# A helical minibinder for a Clostridium DUF2922 protein

The target is a DUF2922 domain-containing protein from Clostridium: MSKTLKLKFSNASGKNVSINIPNISDAVTSDQVKLLTSDIISKAIFTSQGGSLKKVISADLVENKTTNLLQ

The starting binder has 91 residues: SEEEELEEAVAELMRYIEDGIKKGAGYLLLLGQIVKNIARAAKRKRDLELIRRIRRFIKRATAFVEDDDPSPEEIRRIMREAQRLYEEAEQ

Predicted structure:
């Protein structure tokens, strides 16, 4: 079982930009994610064709589950 | 062995990263996760040349983490390098 941290931002053009972080630890905290998303914006870590990232829309943990149906 | 040296280097880097996150460097959460993914993928491949390149990157990343105030360009560069290595290790 693995989890992906899906971050969604809006850019200067008003368009959504997604950043996905695969295989994230179950130990990640909301406070750590808030610090990460804040840094992404304030330090301009990522850019987009529509300009700089301006605000966080969402930050979700998405879980993938694989079940072997032949056993 | 090269694999044991890699594991030791990764463990040391992760300790520095965790300390930086406690001090408010939220961007290190991303770097730490990519480093964990690289280490996981490298164990599967057992490619000694790849492991040596990863160890060199880990040394650069450790120096990067010791910088209290890296520029945005420095942050982008280290993240880009990490992502490229992860993608190669996954091939």
């Amino acid at each position: 079982m693995s989890k992906t941290l899906k971050l969604k931002f809006s850019n200067a053009s008003g368009k959504n930009v997604s950043i996905n972080i695969p295989n994230i630890s179950d130990a990640v905290t909301s406070d750590q994610v808030k610090l990460l998303t804040s840094d992404i914006i304030s330090k301009a870590i990522f850019t987009s064709q529509g300009g700089s990232l301006k605000k966080v829309i969402s930050a979700d943990l998405v879980e993938n589950k694989t079940t072997n149906l032949l056993q | 062995s090269e694999e044991e040296e890699l594991e030791e280097a990764v463990a040391e880097l992760m300790r520095y990263i965790e300390d930086g996150i406690k001090k408010g460097a939220g961007y290190l959460l991303l770097l730490g996760q990519i480093v964990k993914n690289i280490a996981r993928a490298a164990k599967r491949k057992r490619d000694l040349e790849l492991i040596r390149r990863i160890r060199r990157f880990i040394k650069r990343a450790t120096a990067f983490v010791e910088d209290d105030d890296p520029s945005p360009e420095e942050i982008r560069r280290i993240m880009r390098e990490a992502q490229r290595l992860y993608e190669e290790a996954e091939q």

The site on the target includes a strand carrying Ile21 and Pro22, the loop from Asn23 to Val28, a helix running through Gln32, Leu36, Asp39 and Lys43, and a loop containing Ala44, Ile45 and Phe46. The binder meets it mainly through its own helices 2 and 4.

All structures and binding effects described here are computed, not measured. Each mutant is made from, and compared with, the best design so far, called the reference.

## Helix 4 and the target's Ile45 loop

The first mutant carries M79I. In the starting binder, Met79 lies on helix 4 and has no steady contact with the target. Predicted binding is improved, and this mutant becomes the reference. Ile79 rests against target Ile45, although binder Arg76 loses its hydrogen bond to the backbone of target Ala44. A compact, branched side chain probably offers Ile45 a firmer hydrophobic surface than flexible methionine does.

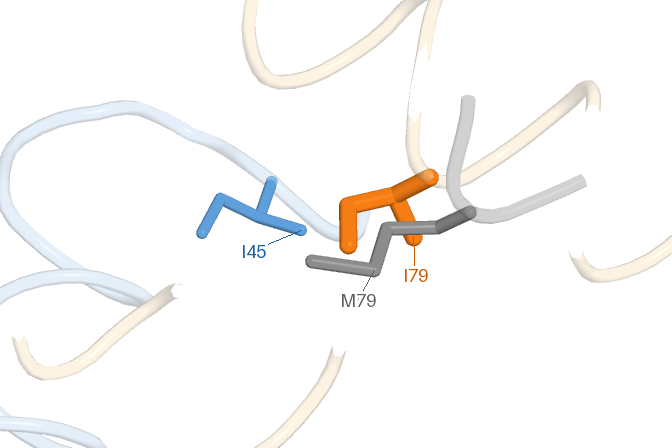
M79I beside target Ile45, with the old side chain in gray, the new one in orange and the target in blue. Throughout, dashed lines are the polar contacts of just the one model drawn; a bond that most other predictions lack is treated as absent in the text.

One helical turn away, I75Q replaces an isoleucine that lies against target Lys43 and Ile45. Predicted binding is greatly reduced, and the mutation is dropped. The mutant cannot be placed on the target with confidence, so its contacts are unknown. A polar amide is likely a poor partner for Ile45 and the hydrocarbon stem of Lys43.

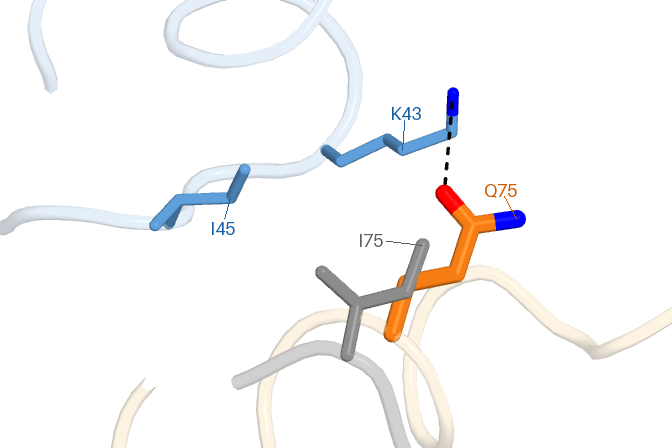
I75Q with target Lys43 and Ile45.

I79L exchanges the binder isoleucine now touching target Ile45 for its isomer. The exchange reduces predicted binding, so Ile79 stays. Leucine only grazes Ile45, and binder Gln33 loses its packing against target Ile24. Since the two side chains are alike in size and hydrophobicity, the position of the branch seems to matter.

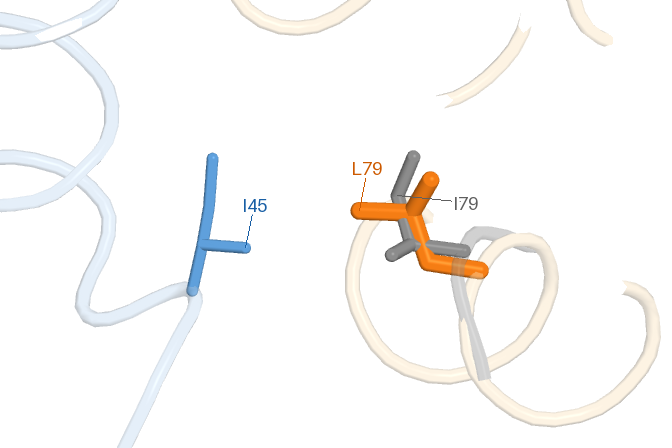
I79L next to target Ile45.

## Helix 2, its preceding loop and the neighboring face of helix 4

G26W and Q33Y are made together on helix 2. The backbone of binder Gly26 hydrogen-bonds to target Asp39, while binder Gln33 touches target Ile21 and Ile24 and bonds to the backbone of Asn23. Predicted binding is sharply reduced, and neither mutation is kept. No reliable arrangement of the complex emerges. Either ring could crowd a closely fitting helix, but their effects cannot be separated.

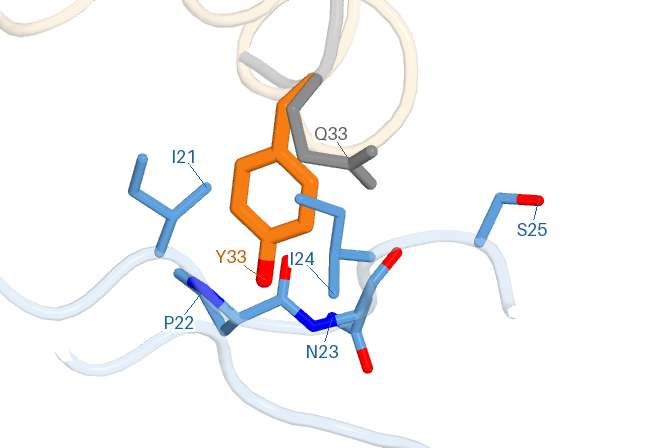
Q33Y, with the mutant laid onto the reference pose, among target Ile21, Pro22, Asn23, Ile24 and Ser25.

Another mutant combines A25Y and R76D. Binder Ala25, in the loop before helix 2, only brushes target Asp39. Binder Arg76, on helix 4, lies along target Ala44 and Ile45 and hydrogen-bonds to the backbone of Lys43. The result is a large reduction in predicted binding, and the reference stands. Again the binder's placement is uncertain. An aspartate side chain lacks arginine's reach and its hydrogen bond donors, though the bulky tyrosine may also be responsible.

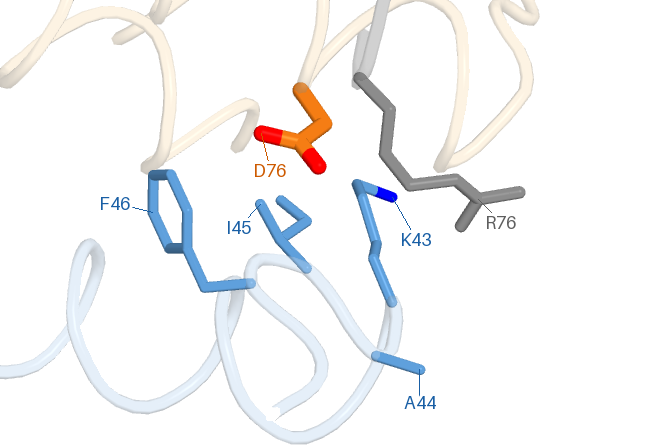
R76D with target Lys43, Ala44, Ile45 and Phe46.

P72D changes a proline of helix 4 that sits against target Lys43. Predicted binding is improved, and Asp72 joins Ile79 in the reference. The aspartate preserves the packing and adds a salt bridge to Lys43. This pairing of opposite charges is the likely source of the gain.

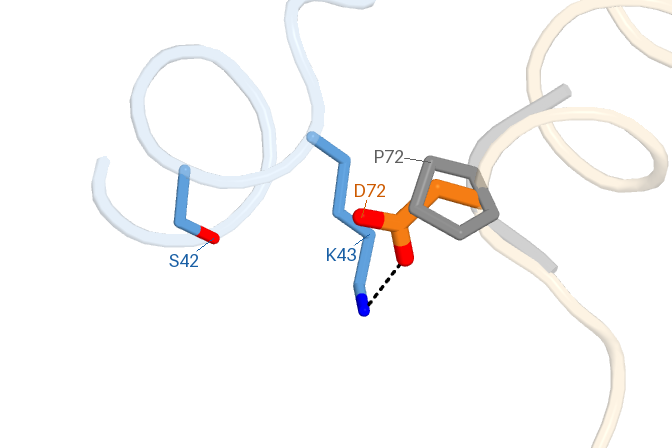
P72D beside target Ser42 and Lys43.

E8R and I79G come as a pair. Binder Glu8, on helix 1, has no lasting contact with the target, whereas Ile79 meets target Ile45. Together they greatly reduce predicted binding and are discarded. Neither new residue holds a contact with the target. Glycine removes the packing side chain and tends to destabilize helices, which makes it the likelier cause, although Arg8 is not tested alone.

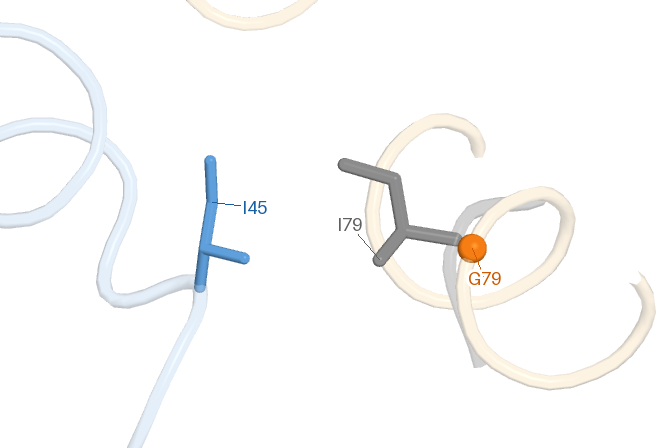
I79G next to target Ile45.

L29F with R76E alters both contacting helices. Binder Leu29, on helix 2, nestles among target Val28, Gln32 and Leu36, and Arg76 reaches the target from the Lys43 backbone to Ile45. Predicted binding is strongly reduced, so both original residues remain. Phe29 has the same partners as leucine, while Glu76 touches Ile45 but gives up the hydrogen bond and the Ala44 contact.

Elsewhere, binder Leu30 gains contact with target Leu36, and binder Asn37 bonds to the backbone of target Pro22, yet these do not compensate. Both mutants with an acid at position 76 fare badly, which suggests a role for arginine, but each also introduces an aromatic ring at another position.

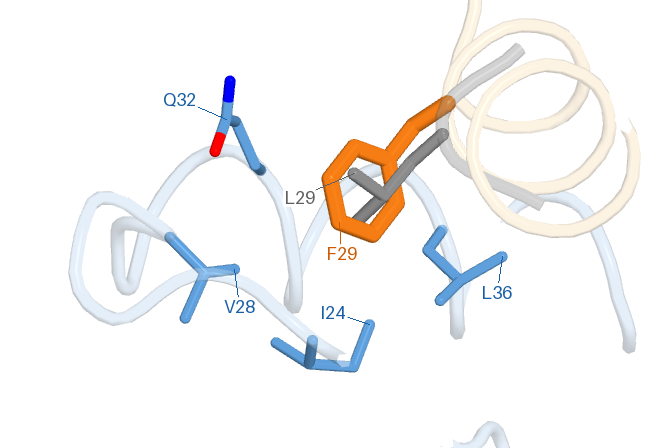
L29F among target Ile24, Val28, Gln32 and Leu36.

## Along the target helix, from Gln32 to Lys43

A25H changes only the binder's loop alanine, which lightly touches target Asp39. Predicted binding is greatly reduced, and alanine is retained. The binder adopts a different pose, in which His25 has no steady partner on the target. The contacts do not explain so large an effect, though a rigid ring may be hard to accommodate here in the original pose. The result is also a reason not to blame R76D alone for the earlier mutant containing A25Y.

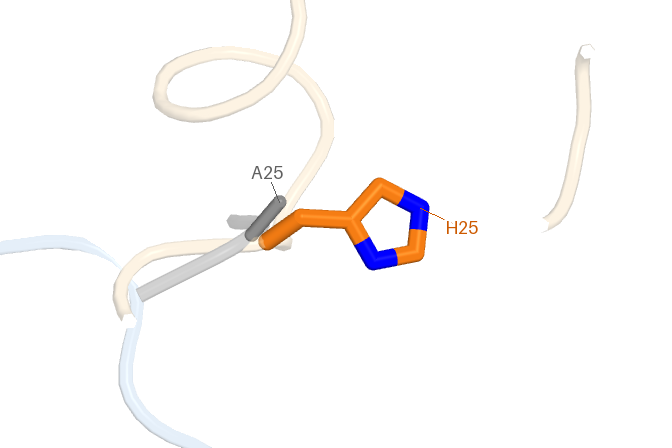
A25H, with the reference binder laid onto the mutant's pose and no target residue near enough to draw.

L29W puts tryptophan in place of the binder leucine that contacts target Val28, Gln32 and Leu36. A large reduction in predicted binding follows, and Leu29 stays. The binder docks differently, with Trp29 against target Ile19, Ile21, Ile40 and Phe46. The indole is probably too large for the space that leucine fills. Hydrophobic contacts gained in a new pose need not make up for the fit of the old one.

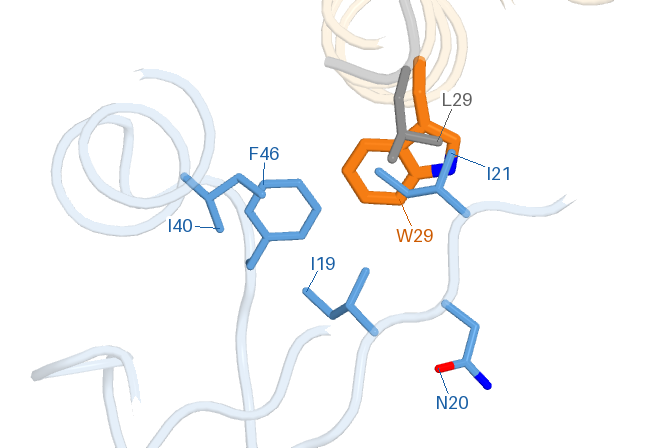
L29W, with the reference binder laid onto the mutant's pose, near target Ile19, Asn20, Ile21, Ile40 and Phe46.

Y27W puts tryptophan at another position on helix 2. Binder Tyr27 leans on target Asp39 and Lys43, and its backbone hydrogen-bonds to Asp39. Predicted binding is essentially unchanged, and the reference keeps tyrosine. Trp27 reproduces these contacts, and the bond from binder Asn37 to target Pro22 appears again. Either ring seems able to supply the packing, and the backbone bond does not require a particular one.

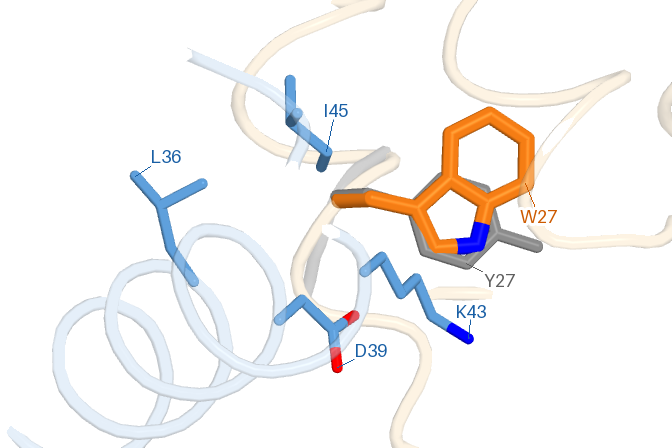
Y27W with target Leu36, Asp39, Lys43 and Ile45.

A25K returns to the binder alanine at the edge of target Asp39. This leaves predicted binding about the same, and the mutation is not adopted. Lys25 also just skims Asp39 and forms no salt bridge, so a nearby opposite charge is no guarantee of pairing. Its flexible chain may bend out of the way where the rings of histidine and tyrosine cannot.

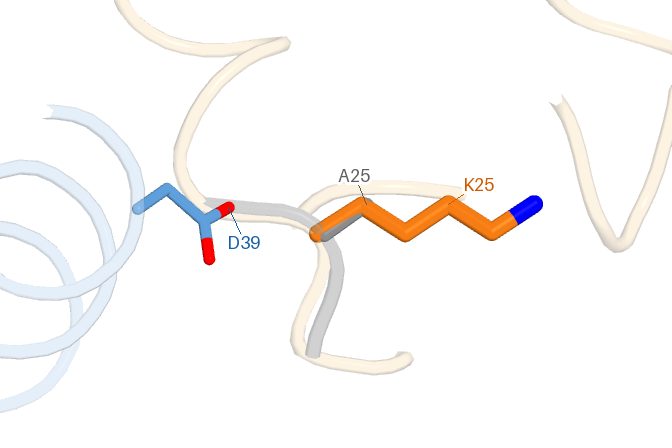
A25K beside target Asp39.

L30M is paired with D72Q. Binder Leu30, on helix 2, contacts target Ile21 and Phe46, and binder Asp72 makes the salt bridge to target Lys43. Predicted binding is reduced, and the pair is set aside. Met30 keeps leucine's partners and adds target Leu36, and binder Asn37 bonds to target Pro22. Gln72 still touches Lys43 and bonds to the backbone of target Ser42, but the salt bridge is gone. Losing the charge is a plausible cause, given P72D, although methionine may contribute.

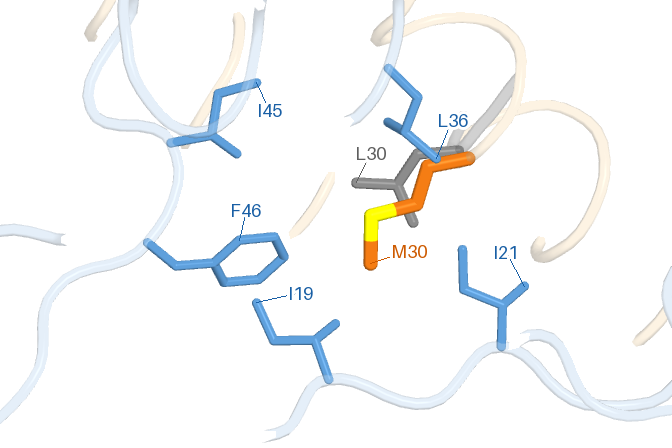
L30M among target Ile19, Ile21, Leu36, Ile45 and Phe46.

## The rim near target Gln32 and Pro22

I21E and E49R are introduced together. The binder's own Ile21, on helix 1, rests against target Gln32, while Glu49, on helix 3, has no steady target contact. Predicted binding is improved, and both mutations enter the reference. Glu21 hydrogen-bonds to Gln32, binder Asn37 bonds to the backbone of target Pro22, and Arg49 finds no regular partner on the target. A carboxylate plausibly suits the glutamine amide better than a hydrocarbon does, but an indirect contribution from Arg49 cannot be excluded.

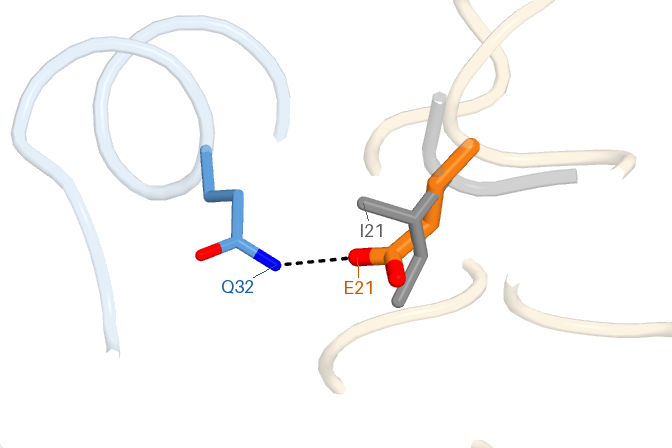
Binder mutation I21E beside target Gln32.

Y86M and E90M lie toward the end of helix 4. Binder Tyr86 makes glancing contact with target Pro22, and Glu90 has no persistent contact. The pair reduces predicted binding and is not kept. Neither methionine engages the target, and binder Tyr27 loses its packing against target Lys43. The local contacts do little to explain this outcome.

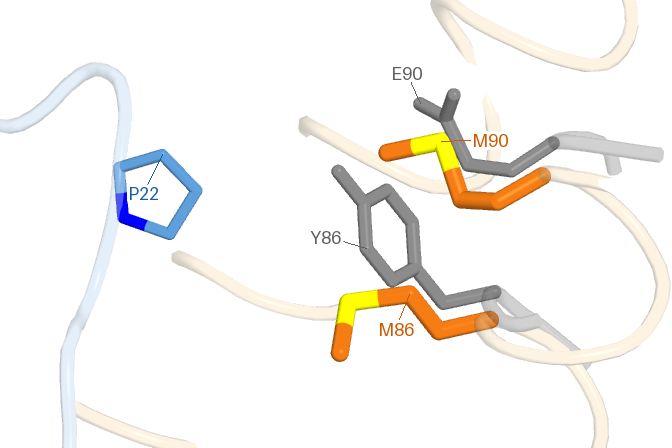
Y86M and E90M with target Pro22.

I38A shortens a side chain on helix 2 that has no steady contact with the target. Predicted binding is effectively unchanged, and Ile38 remains. Alanine makes no steady contact either, so the interface appears not to depend on bulk at this position.

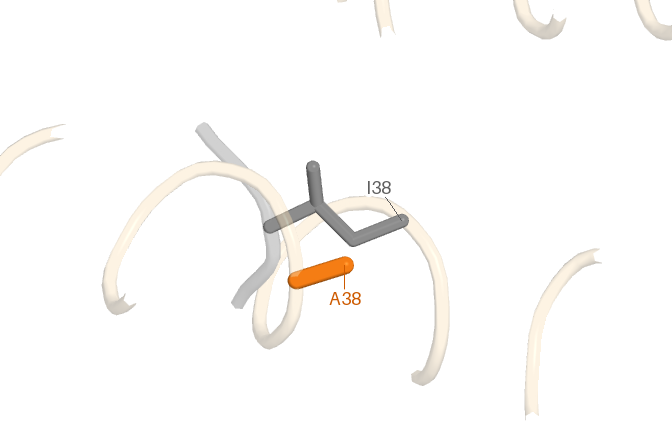
I38A, with no target residue near enough to draw.

L29I moves the branch point of the binder side chain that sits among target Val28, Gln32 and Leu36. There is no appreciable change in predicted binding, and the reference keeps leucine. Ile29 holds Gln32 and Leu36 but releases Val28, and binder Glu21 loses its hydrogen bond. Binder Leu30 trades target Ile21 for Ile40 and Ile45, while binder Arg80 bonds to the backbone of target Ala44. These gains and losses seem to cancel, suggesting that position 29 accepts another aliphatic residue of the same size.

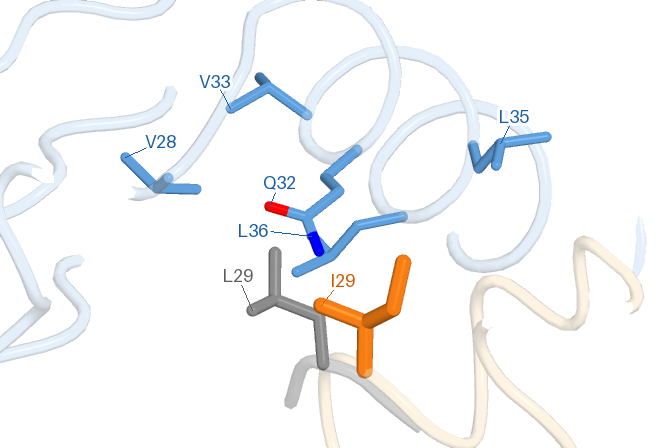
L29I among target Val28, Gln32, Val33, Leu35 and Leu36.

## The interface as a whole

The best design carries I21E, E49R, P72D and M79I: SEEEELEEAVAELMRYIEDGEKKGAGYLLLLGQIVKNIARAAKRKRDLRLIRRIRRFIKRATAFVEDDDPSDEEIRRIIREAQRLYEEAEQ

Its predicted binding is greatly improved over that of the starting binder, and its interface is modelled with confidence.

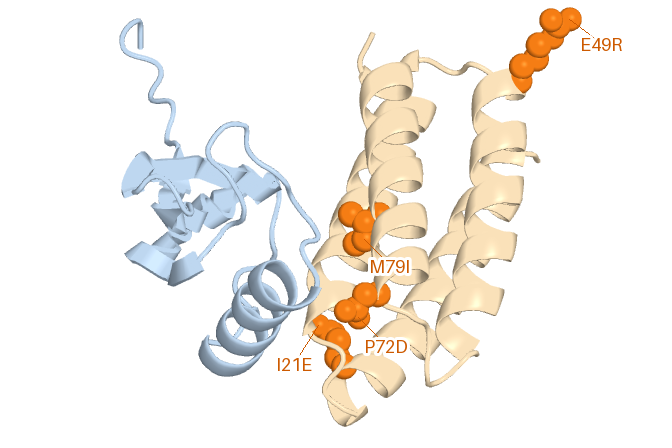
The final complex, with the target in pale blue, the binder in pale orange and the side chains from I21E, E49R, P72D and M79I as orange spheres.

On helix 4, the predictions favor hydrophobic cover for target Ile45 and a negative charge beside target Lys43. Single mutations support isoleucine at binder positions 75 and 79 and aspartate at 72. Arginine at 76, which reaches the target backbone, also appears worth keeping, although that evidence comes from double mutants.

On helix 2, they favor a medium-sized aliphatic residue at 29 and accept either tyrosine or tryptophan at 27. The modelled interface also rests on backbone bonds from binder Gly26 and Tyr27 to target Asp39, and on binder Leu30 against target Ile21, Leu36 and Phe46. The binder's polar Gln33, Asn37 and Arg40 line the target stretch from Ile21 to Ile24. At the rim, binder Glu21 bonds to target Gln32 and is favored in combination with Arg49.

The predictions argue against histidine at binder position 25, tryptophan at 29, glutamine at 75 and leucine at 79. With less certainty, they also discourage other rings at 25, 26, 29 and 33, acids at 76, glycine at 79, and paired methionines at 86 and 90.